# Designing a minibinder against a bacterial antitoxin

The site on this bacterial antitoxin poses a mixed chemical problem. Its helices carry leucines and alanines alongside glutamates and arginines, so a binder has to cover nonpolar surface while accommodating the charges next to it.

Target sequence: MPIQTTYTQARENLAKLLDEVTQNREIVVIQRRGSEDVAMISAAELESLMETAYLLRSPKNAERLLSALGRALKNESNPQSIEQLRREVGFDSETP

Starting binder, 86 residues: SSPEEQARLKKTAEDLLEIAFDQIKGMRSPGLKRKAMKSAEEALRRLSEGAPPKDVLRQIVEVFRTYLPLIAAQPVFQQFVDKVFN

Predicted structure:
């Protein structure tokens, strides 16, 4: 859950809050009277979130990803699925 | 853990790495892509050198959480992590 704070508290504790954001991957929400809340997040984490969101907006990529995740994470119960995967990879040379 | 479980975890690690490389190739940010690729390649190297599959899986999970966080947030991924690592 995000750390909730006020403008005054954030200004007084900025260095600590920056460390929380960068070292612990925390999100800080800063509340001000009469203004919309503002969030602090590490620049690296924001970039990763934006990039992953971009990848998932592709319907083709999202479908491929979910299918592959389903196979990979179900594979724990079927020791012969490796053999089936090899056959699937070889199907590129066959008809439609 | 049993030899059957180790083989299963190794296969899962290989499959998750294939997924990670596929998604990382689609990244637009060159700096992020390079860092993510380096991290995934390190996990692959360790798996190839015979490191315990569960240790490598923990490293792979961190690659997803760091560089592909919305994929790591998928319920099936979190359920798998909970089952394997508590």
């Amino acid at each position: 859950m995000p750390i909730q704070t006020t403008y005054t508290q954030a200004r007084e504790n900025l260095a600590k809050l920056l460390d929380e954001v960068t070292q612990n991957r925390e999100i800080v929400v800063i509340q001000r009277r009469g203004s919309e809340d503002v969030a602090m997040i590490s620049a690296a984490e924001l970039e990763s979130l934006m990039e992953t969101a971009y990848l998932l907006r592709s319907p083709k990529n999202a479908e491929r990803l979910l299918s592959a995740l389903g196979r990979a994470l179900k594979n724990e119960s079927n020791p012969q699925s490796i053999e089936q995967l090899r056959r699937e990879v070889g199907f590129d040379s066959e008809t439609p | 853990s049993s030899p059957e479980e180790q083989a299963r975890l190794k296969k899962t690690a290989e499959d998750l790495l294939e997924i990670a490389f596929d998604q990382i190739k689609g990244m637009r940010s060159p700096g992020l892509k390079r860092k993510a690729m380096k991290s995934a390649e390190e996990a692959l190297r360790r798996l190839s050198e015979g490191a315990p599959p569960k240790d490598v899986l923990r490293q792979i999970v961190e690659v997803f959480r760091t560089y592909l966080p919305l994929i790591a947030a998928q319920p099936v991924f979190q359920q798998f992590v909970d089952k394997v690592f508590n």

All structures and binding effects came from computer models, and none was measured. Each variant was made from the best design so far and compared with it, and mutations were carried forward only where stated.

## 1. Position 69

Leucine in place of Pro69 lowered predicted affinity sharply. The proline, in the binder's fourth helix, had rested against target Ser48 and Leu49. The variant could not be placed confidently on the target, so a poor fit for the larger side chain was only an inference.

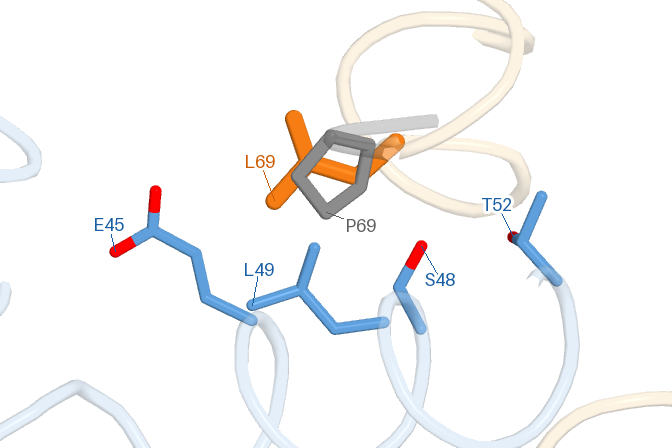
Leucine (orange) in place of Pro69 (gray), with target Ser48, Leu49 and neighbors in blue. In every panel, a dashed line is a polar contact in that particular model; the text counts only contacts that most of the models share.

## 2. Position 70

With lysine in place of Leu70, the design ranked far worse. This fourth-helix leucine had covered target Leu49, Thr52 and Ala53. No reliable complex emerged with lysine, plausibly because that largely nonpolar patch could not compensate a buried charge.

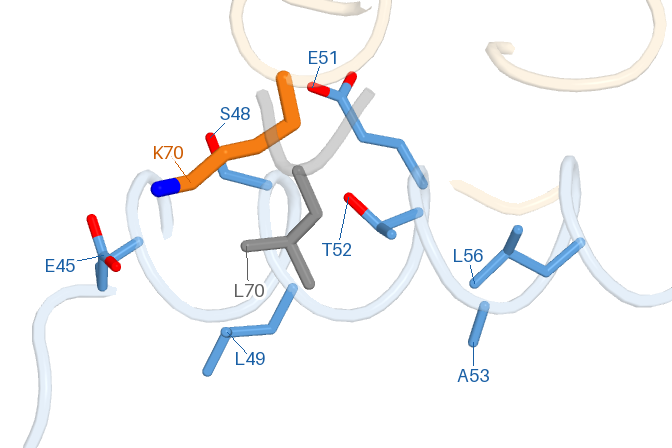
Lysine in place of Leu70, with target Leu49, Thr52 and Ala53.

## 3. Position 70

Glutamine in place of Leu70 also came out far behind in the prediction. Its binding mode was again uncertain. Since glutamine is uncharged, polarity alone seemed enough to spoil the packing that leucine had provided.

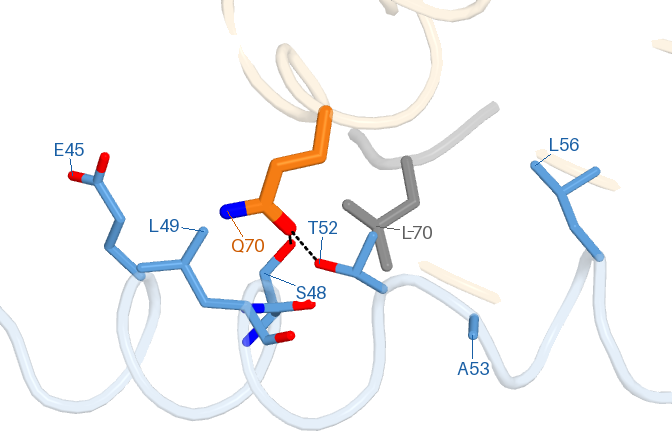
Glutamine in place of Leu70, near target Leu49, Thr52 and Ala53.

## 4. Position 69

Valine in place of Pro69 decreased predicted affinity, though less than leucine had. It kept the contacts with target Ser48 and Leu49 and added a backbone hydrogen bond to that serine, while binder Met27 lost touch with target Glu51. Proline's compact, rigid ring may have mattered more than the extra bond.

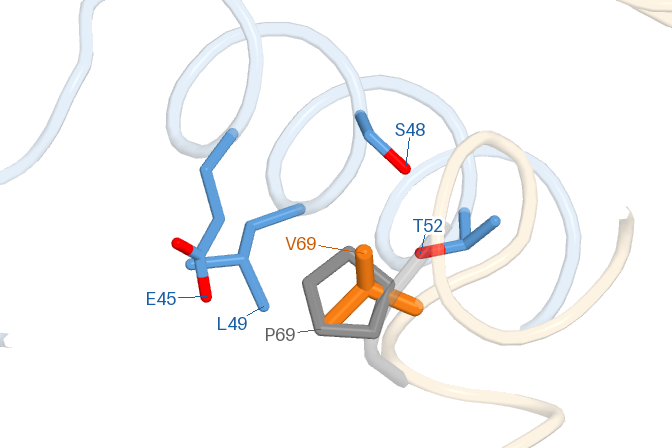
Valine in place of Pro69, beside target Ser48 and Leu49.

## 5. Positions 8, 65 and 70

Glutamine in place of Arg8, histidine in place of Arg65 and phenylalanine in place of Leu70 together ranked far worse. Arg8 had lain against target Asn75, and Arg65 had only grazed target Arg25. The variant gave no dependable complex. Phenylalanine may have been too bulky for leucine's patch, but the three effects could not be separated.

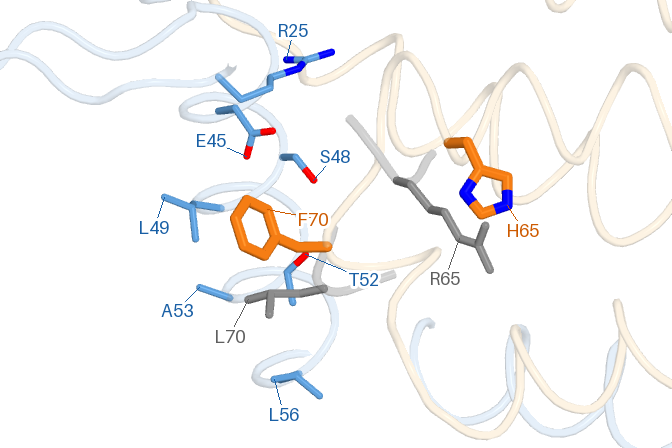
Phenylalanine in place of Leu70 and histidine in place of Arg65, with target Arg25, Leu49 and Thr52.

## 6. Position 71

Asparagine in place of Ile71 was predicted to be strongly deleterious. The fourth-helix isoleucine had nestled against target Thr52, Leu56 and Leu65, whereas the variant's placement was unresolved. A small polar amide probably made a poor partner for those leucines.

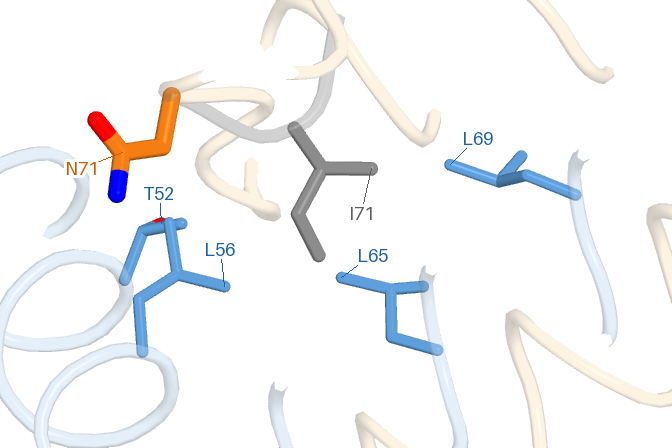
Asparagine in place of Ile71, overlaid on the earlier pose, with target Thr52, Leu56 and Leu65.

## 7. Position 29

Predicted affinity fell steeply with aspartate in place of Ser29. The serine, in the loop after the binder's first helix, had hydrogen-bonded to target Glu47. Repulsion between carboxylates was a likely cause, although no trustworthy complex was available to show it.

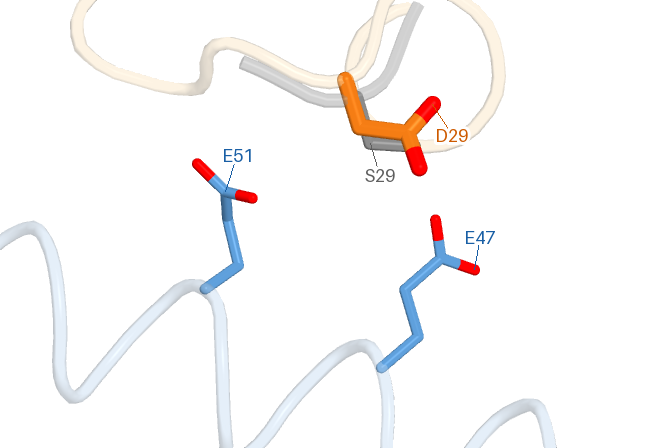
Aspartate in place of Ser29, overlaid on the earlier pose, with target Glu47 and Glu51.

## 8. Position 15

Serine in place of Asp15 increased predicted affinity and was carried forward. The first-helix aspartate had touched target Ala72. Serine instead hydrogen-bonded to target Ser77 and met Pro79, suggesting that a small hydroxyl suited this loop. Binder Glu14 also reached target Pro79, and binder Gln79 and Lys83 reached target Leu73, while contacts with target Asn75 and Arg25 were lost.

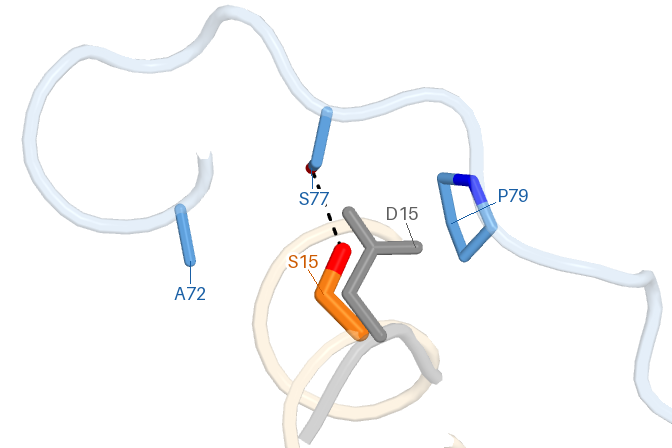
Serine in place of Asp15, with the old binder overlaid on the new pose, near target Ala72, Ser77 and Pro79.

## 9. Positions 26, 32 and 79

Leucine in place of Gly26, glutamate in place of Leu32 and phenylalanine in place of Gln79 gave much lower predicted affinity. Leu32, in the second helix, had leaned on target Glu47 and Glu51. Its replacement hydrogen-bonded to target Ser48 but brought a negative charge close to Glu47. Leu26 met target Leu55, and Phe79 kept little of glutamine's contact with target Leu73. Repulsion was a plausible contributor, though no mutation was isolated.

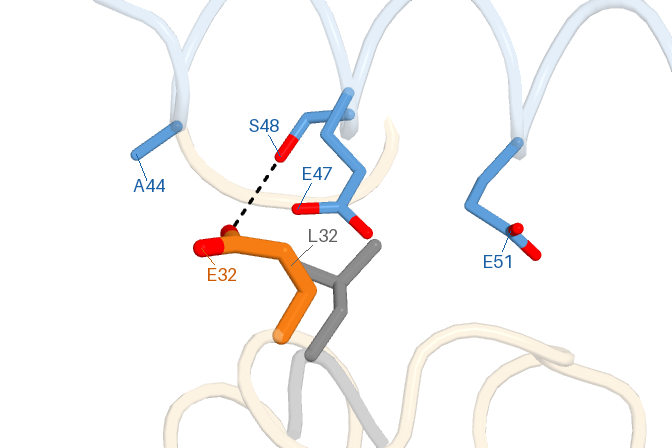
Glutamate in place of Leu32, with target Ala44, Glu47, Ser48 and Glu51.

## 10. Position 69

Glutamine in place of Pro69 ranked far worse. It still touched target Leu49 and formed hydrogen bonds with target Glu45, Ser48 and Thr52, so the contacts did not explain the loss. As with leucine and valine, the binder may have missed proline's constraint on its backbone.

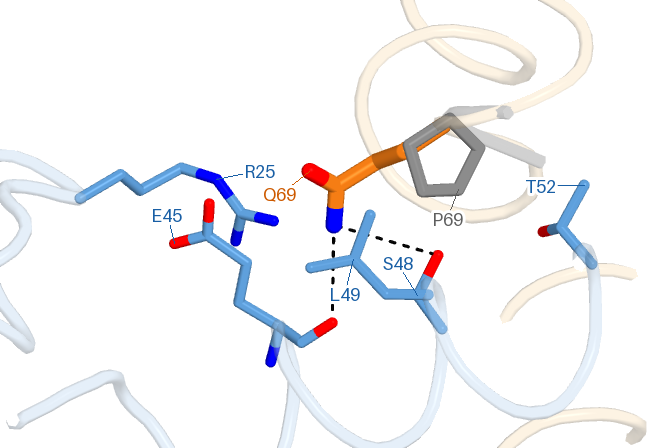
Glutamine in place of Pro69, among target Glu45, Ser48, Leu49 and Thr52.

## 11. Position 27

Isoleucine in place of Met27 was predicted to be neutral and was not kept. Both side chains lay against target Glu51 from the binder's loop, so one nonpolar residue apparently stood in for the other.

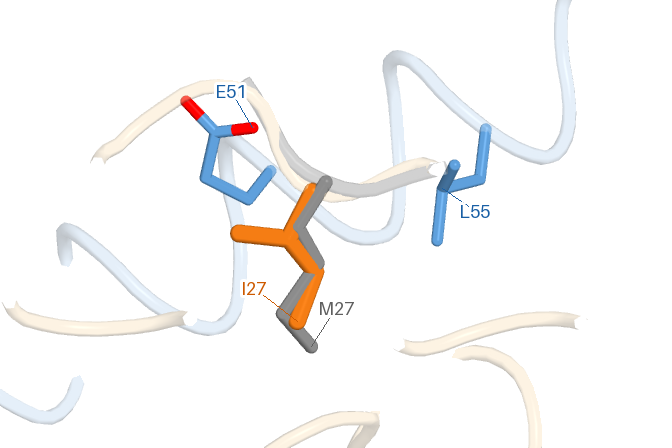
Isoleucine in place of Met27, near target Glu51 and Leu55.

## 12. Position 14

Leucine in place of Glu14 came out ahead in the prediction and joined the best design so far. This first-helix position touched target Pro79 and Ile82 both before and after. Those partners are nonpolar, so the gain probably came from covering them with hydrocarbon and removing a nearby charge.

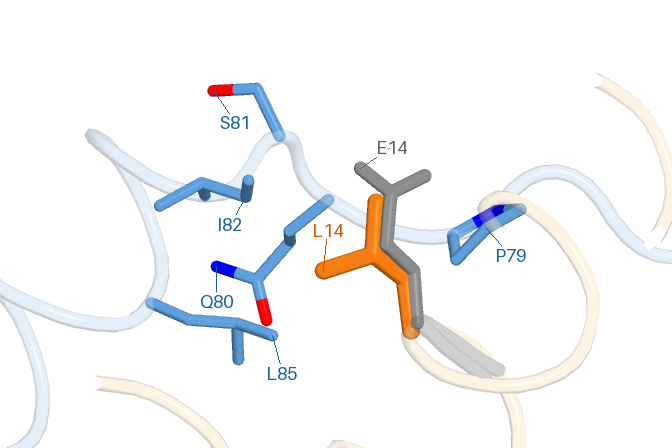
Leucine in place of Glu14, beside target Pro79 and Ile82.

## 13. Positions 14, 28 and 29

Lysine in place of Leu14, methionine in place of Arg28 and tyrosine in place of Ser29 greatly decreased predicted affinity. Lys14 put a charge back against target Pro79 and Ile82. Met28 kept the backbone hydrogen bond to target Glu51 but lost the salt bridge, and Tyr29 traded the hydrogen bond to target Glu47 for broader packing. Polar links to target Asn61 and Arg64 also disappeared, leaving several possible causes.

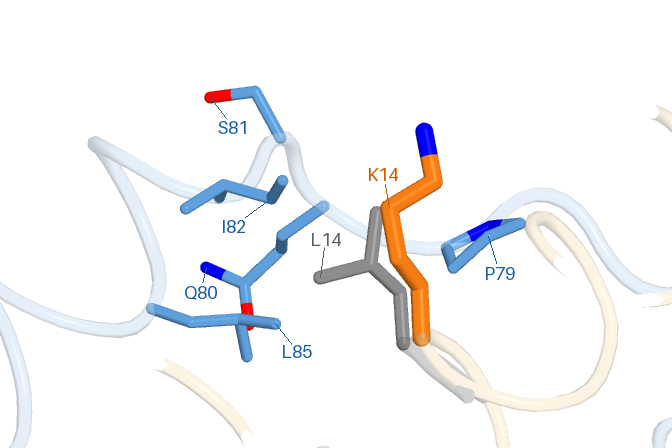
Lysine in place of Leu14, beside target Pro79 and Ile82.

## 14. Positions 27, 41 and 80

With leucine in place of Met27, lysine in place of Glu41 and isoleucine in place of Phe80, predicted affinity was higher, and all three were kept. Leu27 settled against target Glu51 and Leu55, which methionine had only brushed in the preceding design. In the second helix, Glu41 had hardly reached target Val89, whereas lysine hydrogen-bonded to its backbone and lay against it and Phe91. Ile80, in the fifth helix, retained target Leu73 and exchanged Ala72 for Leu69. The credit belonged to the set.

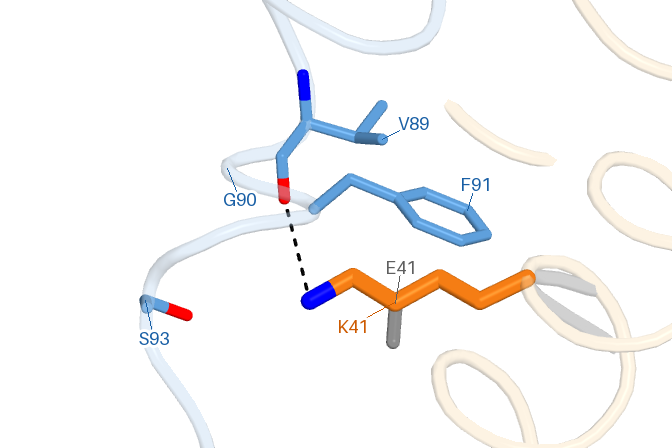
Lysine in place of Glu41, with target Val89, Gly90 and Phe91.

## 15. Position 28

Proline in place of Arg28 ranked worse. It preserved the loop's packing against target Glu51 and Tyr54 but lost both the salt bridge and the backbone hydrogen bond to Glu51. Proline has neither a charge nor a backbone NH, and those losses apparently outweighed removing a positive charge near target Arg57.

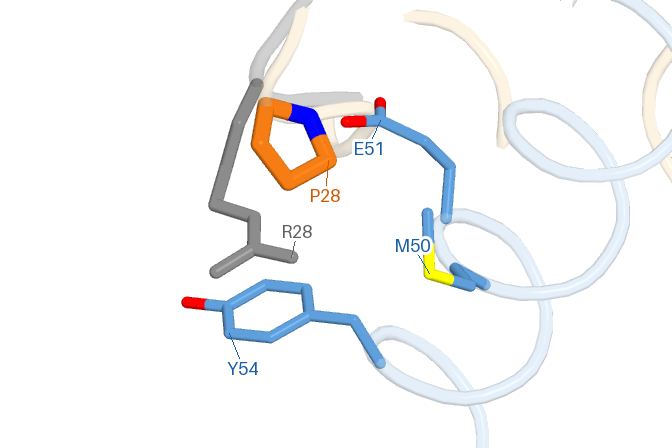
Proline in place of Arg28, near target Met50, Glu51 and Tyr54.

## 16. Position 16

Asparagine in place of Leu16 left predicted affinity about the same. Either residue only skimmed target Leu69 from the first helix. Binder Glu18 gained hydrogen bonds to target Gln80 while binder Lys11 lost target Asn75 and Ser77, changes that may have cancelled.

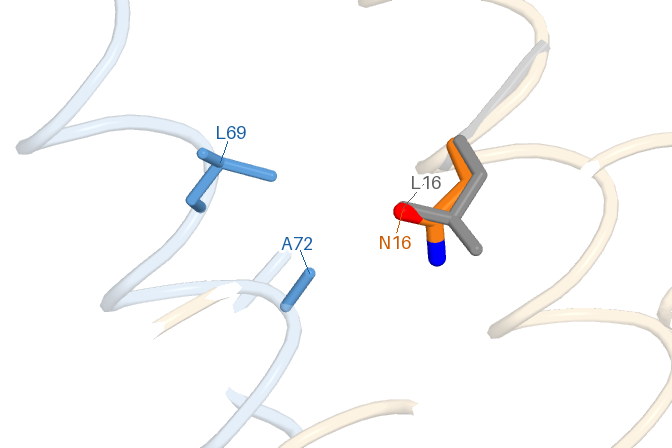
Asparagine in place of Leu16, with target Leu69 and Ala72.

## 17. Position 48

Tryptophan in place of the binder's Ser48 came out level in the prediction. This second-helix serine had hydrogen-bonded to target Arg86, while the indole lay against target Ile82 and Arg86. It looked like an even exchange of a polar bond for packing.

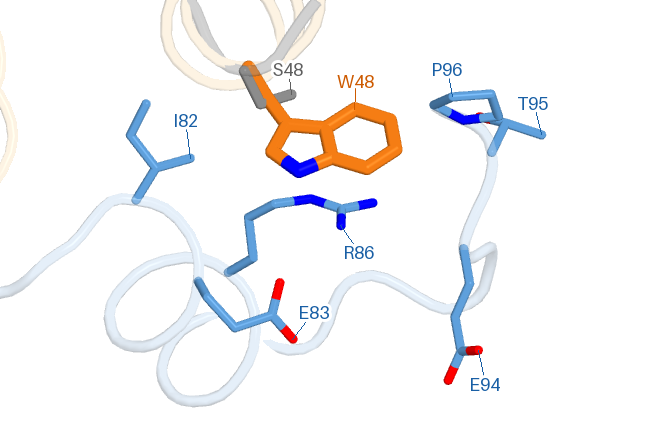
Tryptophan in place of binder Ser48, near target Ile82 and Arg86.

## 18. Positions 26, 29 and 74

Lysine in place of Gly26, lysine in place of Ser29 and leucine in place of Gln74 were together predicted to be neutral. Lys26 gained a hydrogen bond to target Asn61 but approached the like-charged Arg64. Lys29 lay against target Glu47 and Glu51 without serine's hydrogen bonds, and Leu74 loosened a loop contact with target Leu66. Opposing effects could have been hidden in the total.

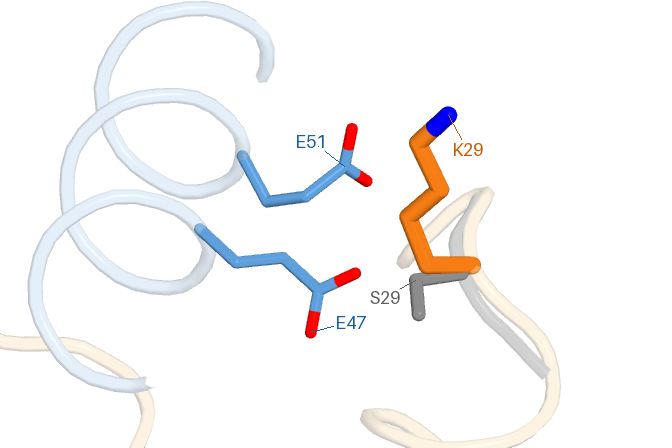
Lysine in place of Ser29, beside target Glu47 and Glu51.

## 19. Position 70

Predicted affinity was far lower with aspartate in place of Leu70. Aspartate still touched target Thr52 and hydrogen-bonded to the backbone of Ala53, but gave up packing against Leu49 and Ala53. Together with lysine and glutamine, it pointed to a need for a nonpolar side chain here.

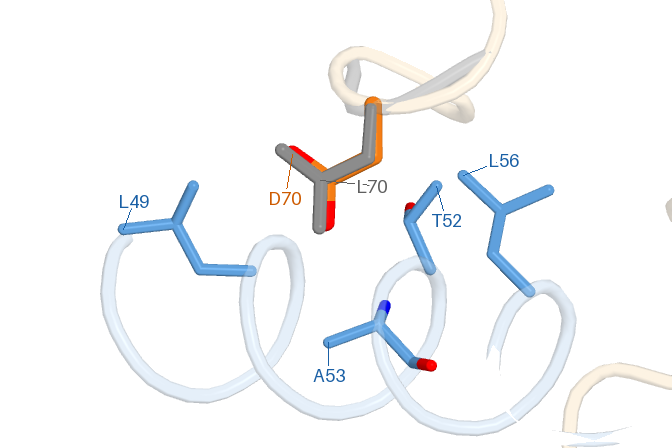
Aspartate in place of Leu70, with target Leu49, Thr52 and Ala53.

## The resulting design and what the target favors

The best design overall was variant 14, which ranked far better than the start and had a confidently predicted interface. It carried leucine in place of Glu14, serine in place of Asp15, leucine in place of Met27, lysine in place of Glu41 and isoleucine in place of Phe80.

Final sequence: SSPEEQARLKKTALSLLEIAFDQIKGLRSPGLKRKAMKSAKEALRRLSEGAPPKDVLRQIVEVFRTYLPLIAAQPVFQQIVDKVFN

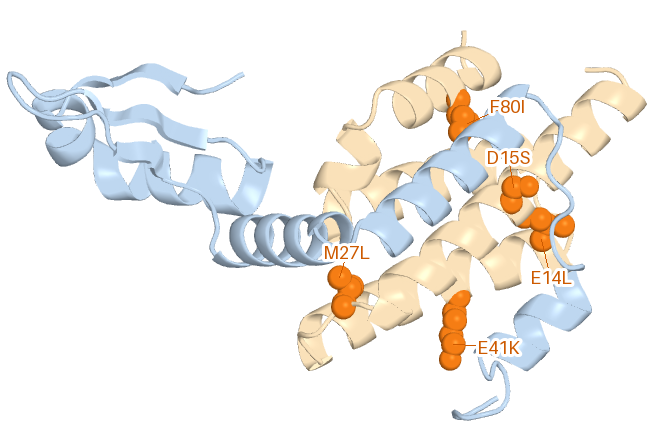
The final complex, with the target pale blue, the binder pale orange and side chains that differ from the start as orange spheres.

The predictions favored keeping binder Pro69, Leu70 and Ile71, a rigid ring and two aliphatic side chains, against the target surface around Leu49, Thr52 and Leu65. Every replacement tried there ranked worse, even those that added hydrogen bonds.

Opposite target Glu47 and Glu51, they favored binder Arg28, with its salt bridge and backbone hydrogen bond, and nothing tried improved on Ser29 or Leu32. Along target Ser77 to Ile82, they preferred a nonpolar residue at binder position 14 and a small hydroxyl at 15. Binder Leu27, Lys41 and Ile80 were favored as a group, while positions 16 and 48 each tolerated a very different side chain.

The modelled results argued against replacing binder Pro69, putting polar residues at 70 or 71, or putting proline at 28. They also disfavored negative charge facing the target's glutamates, clearly at binder position 29 and possibly at 32.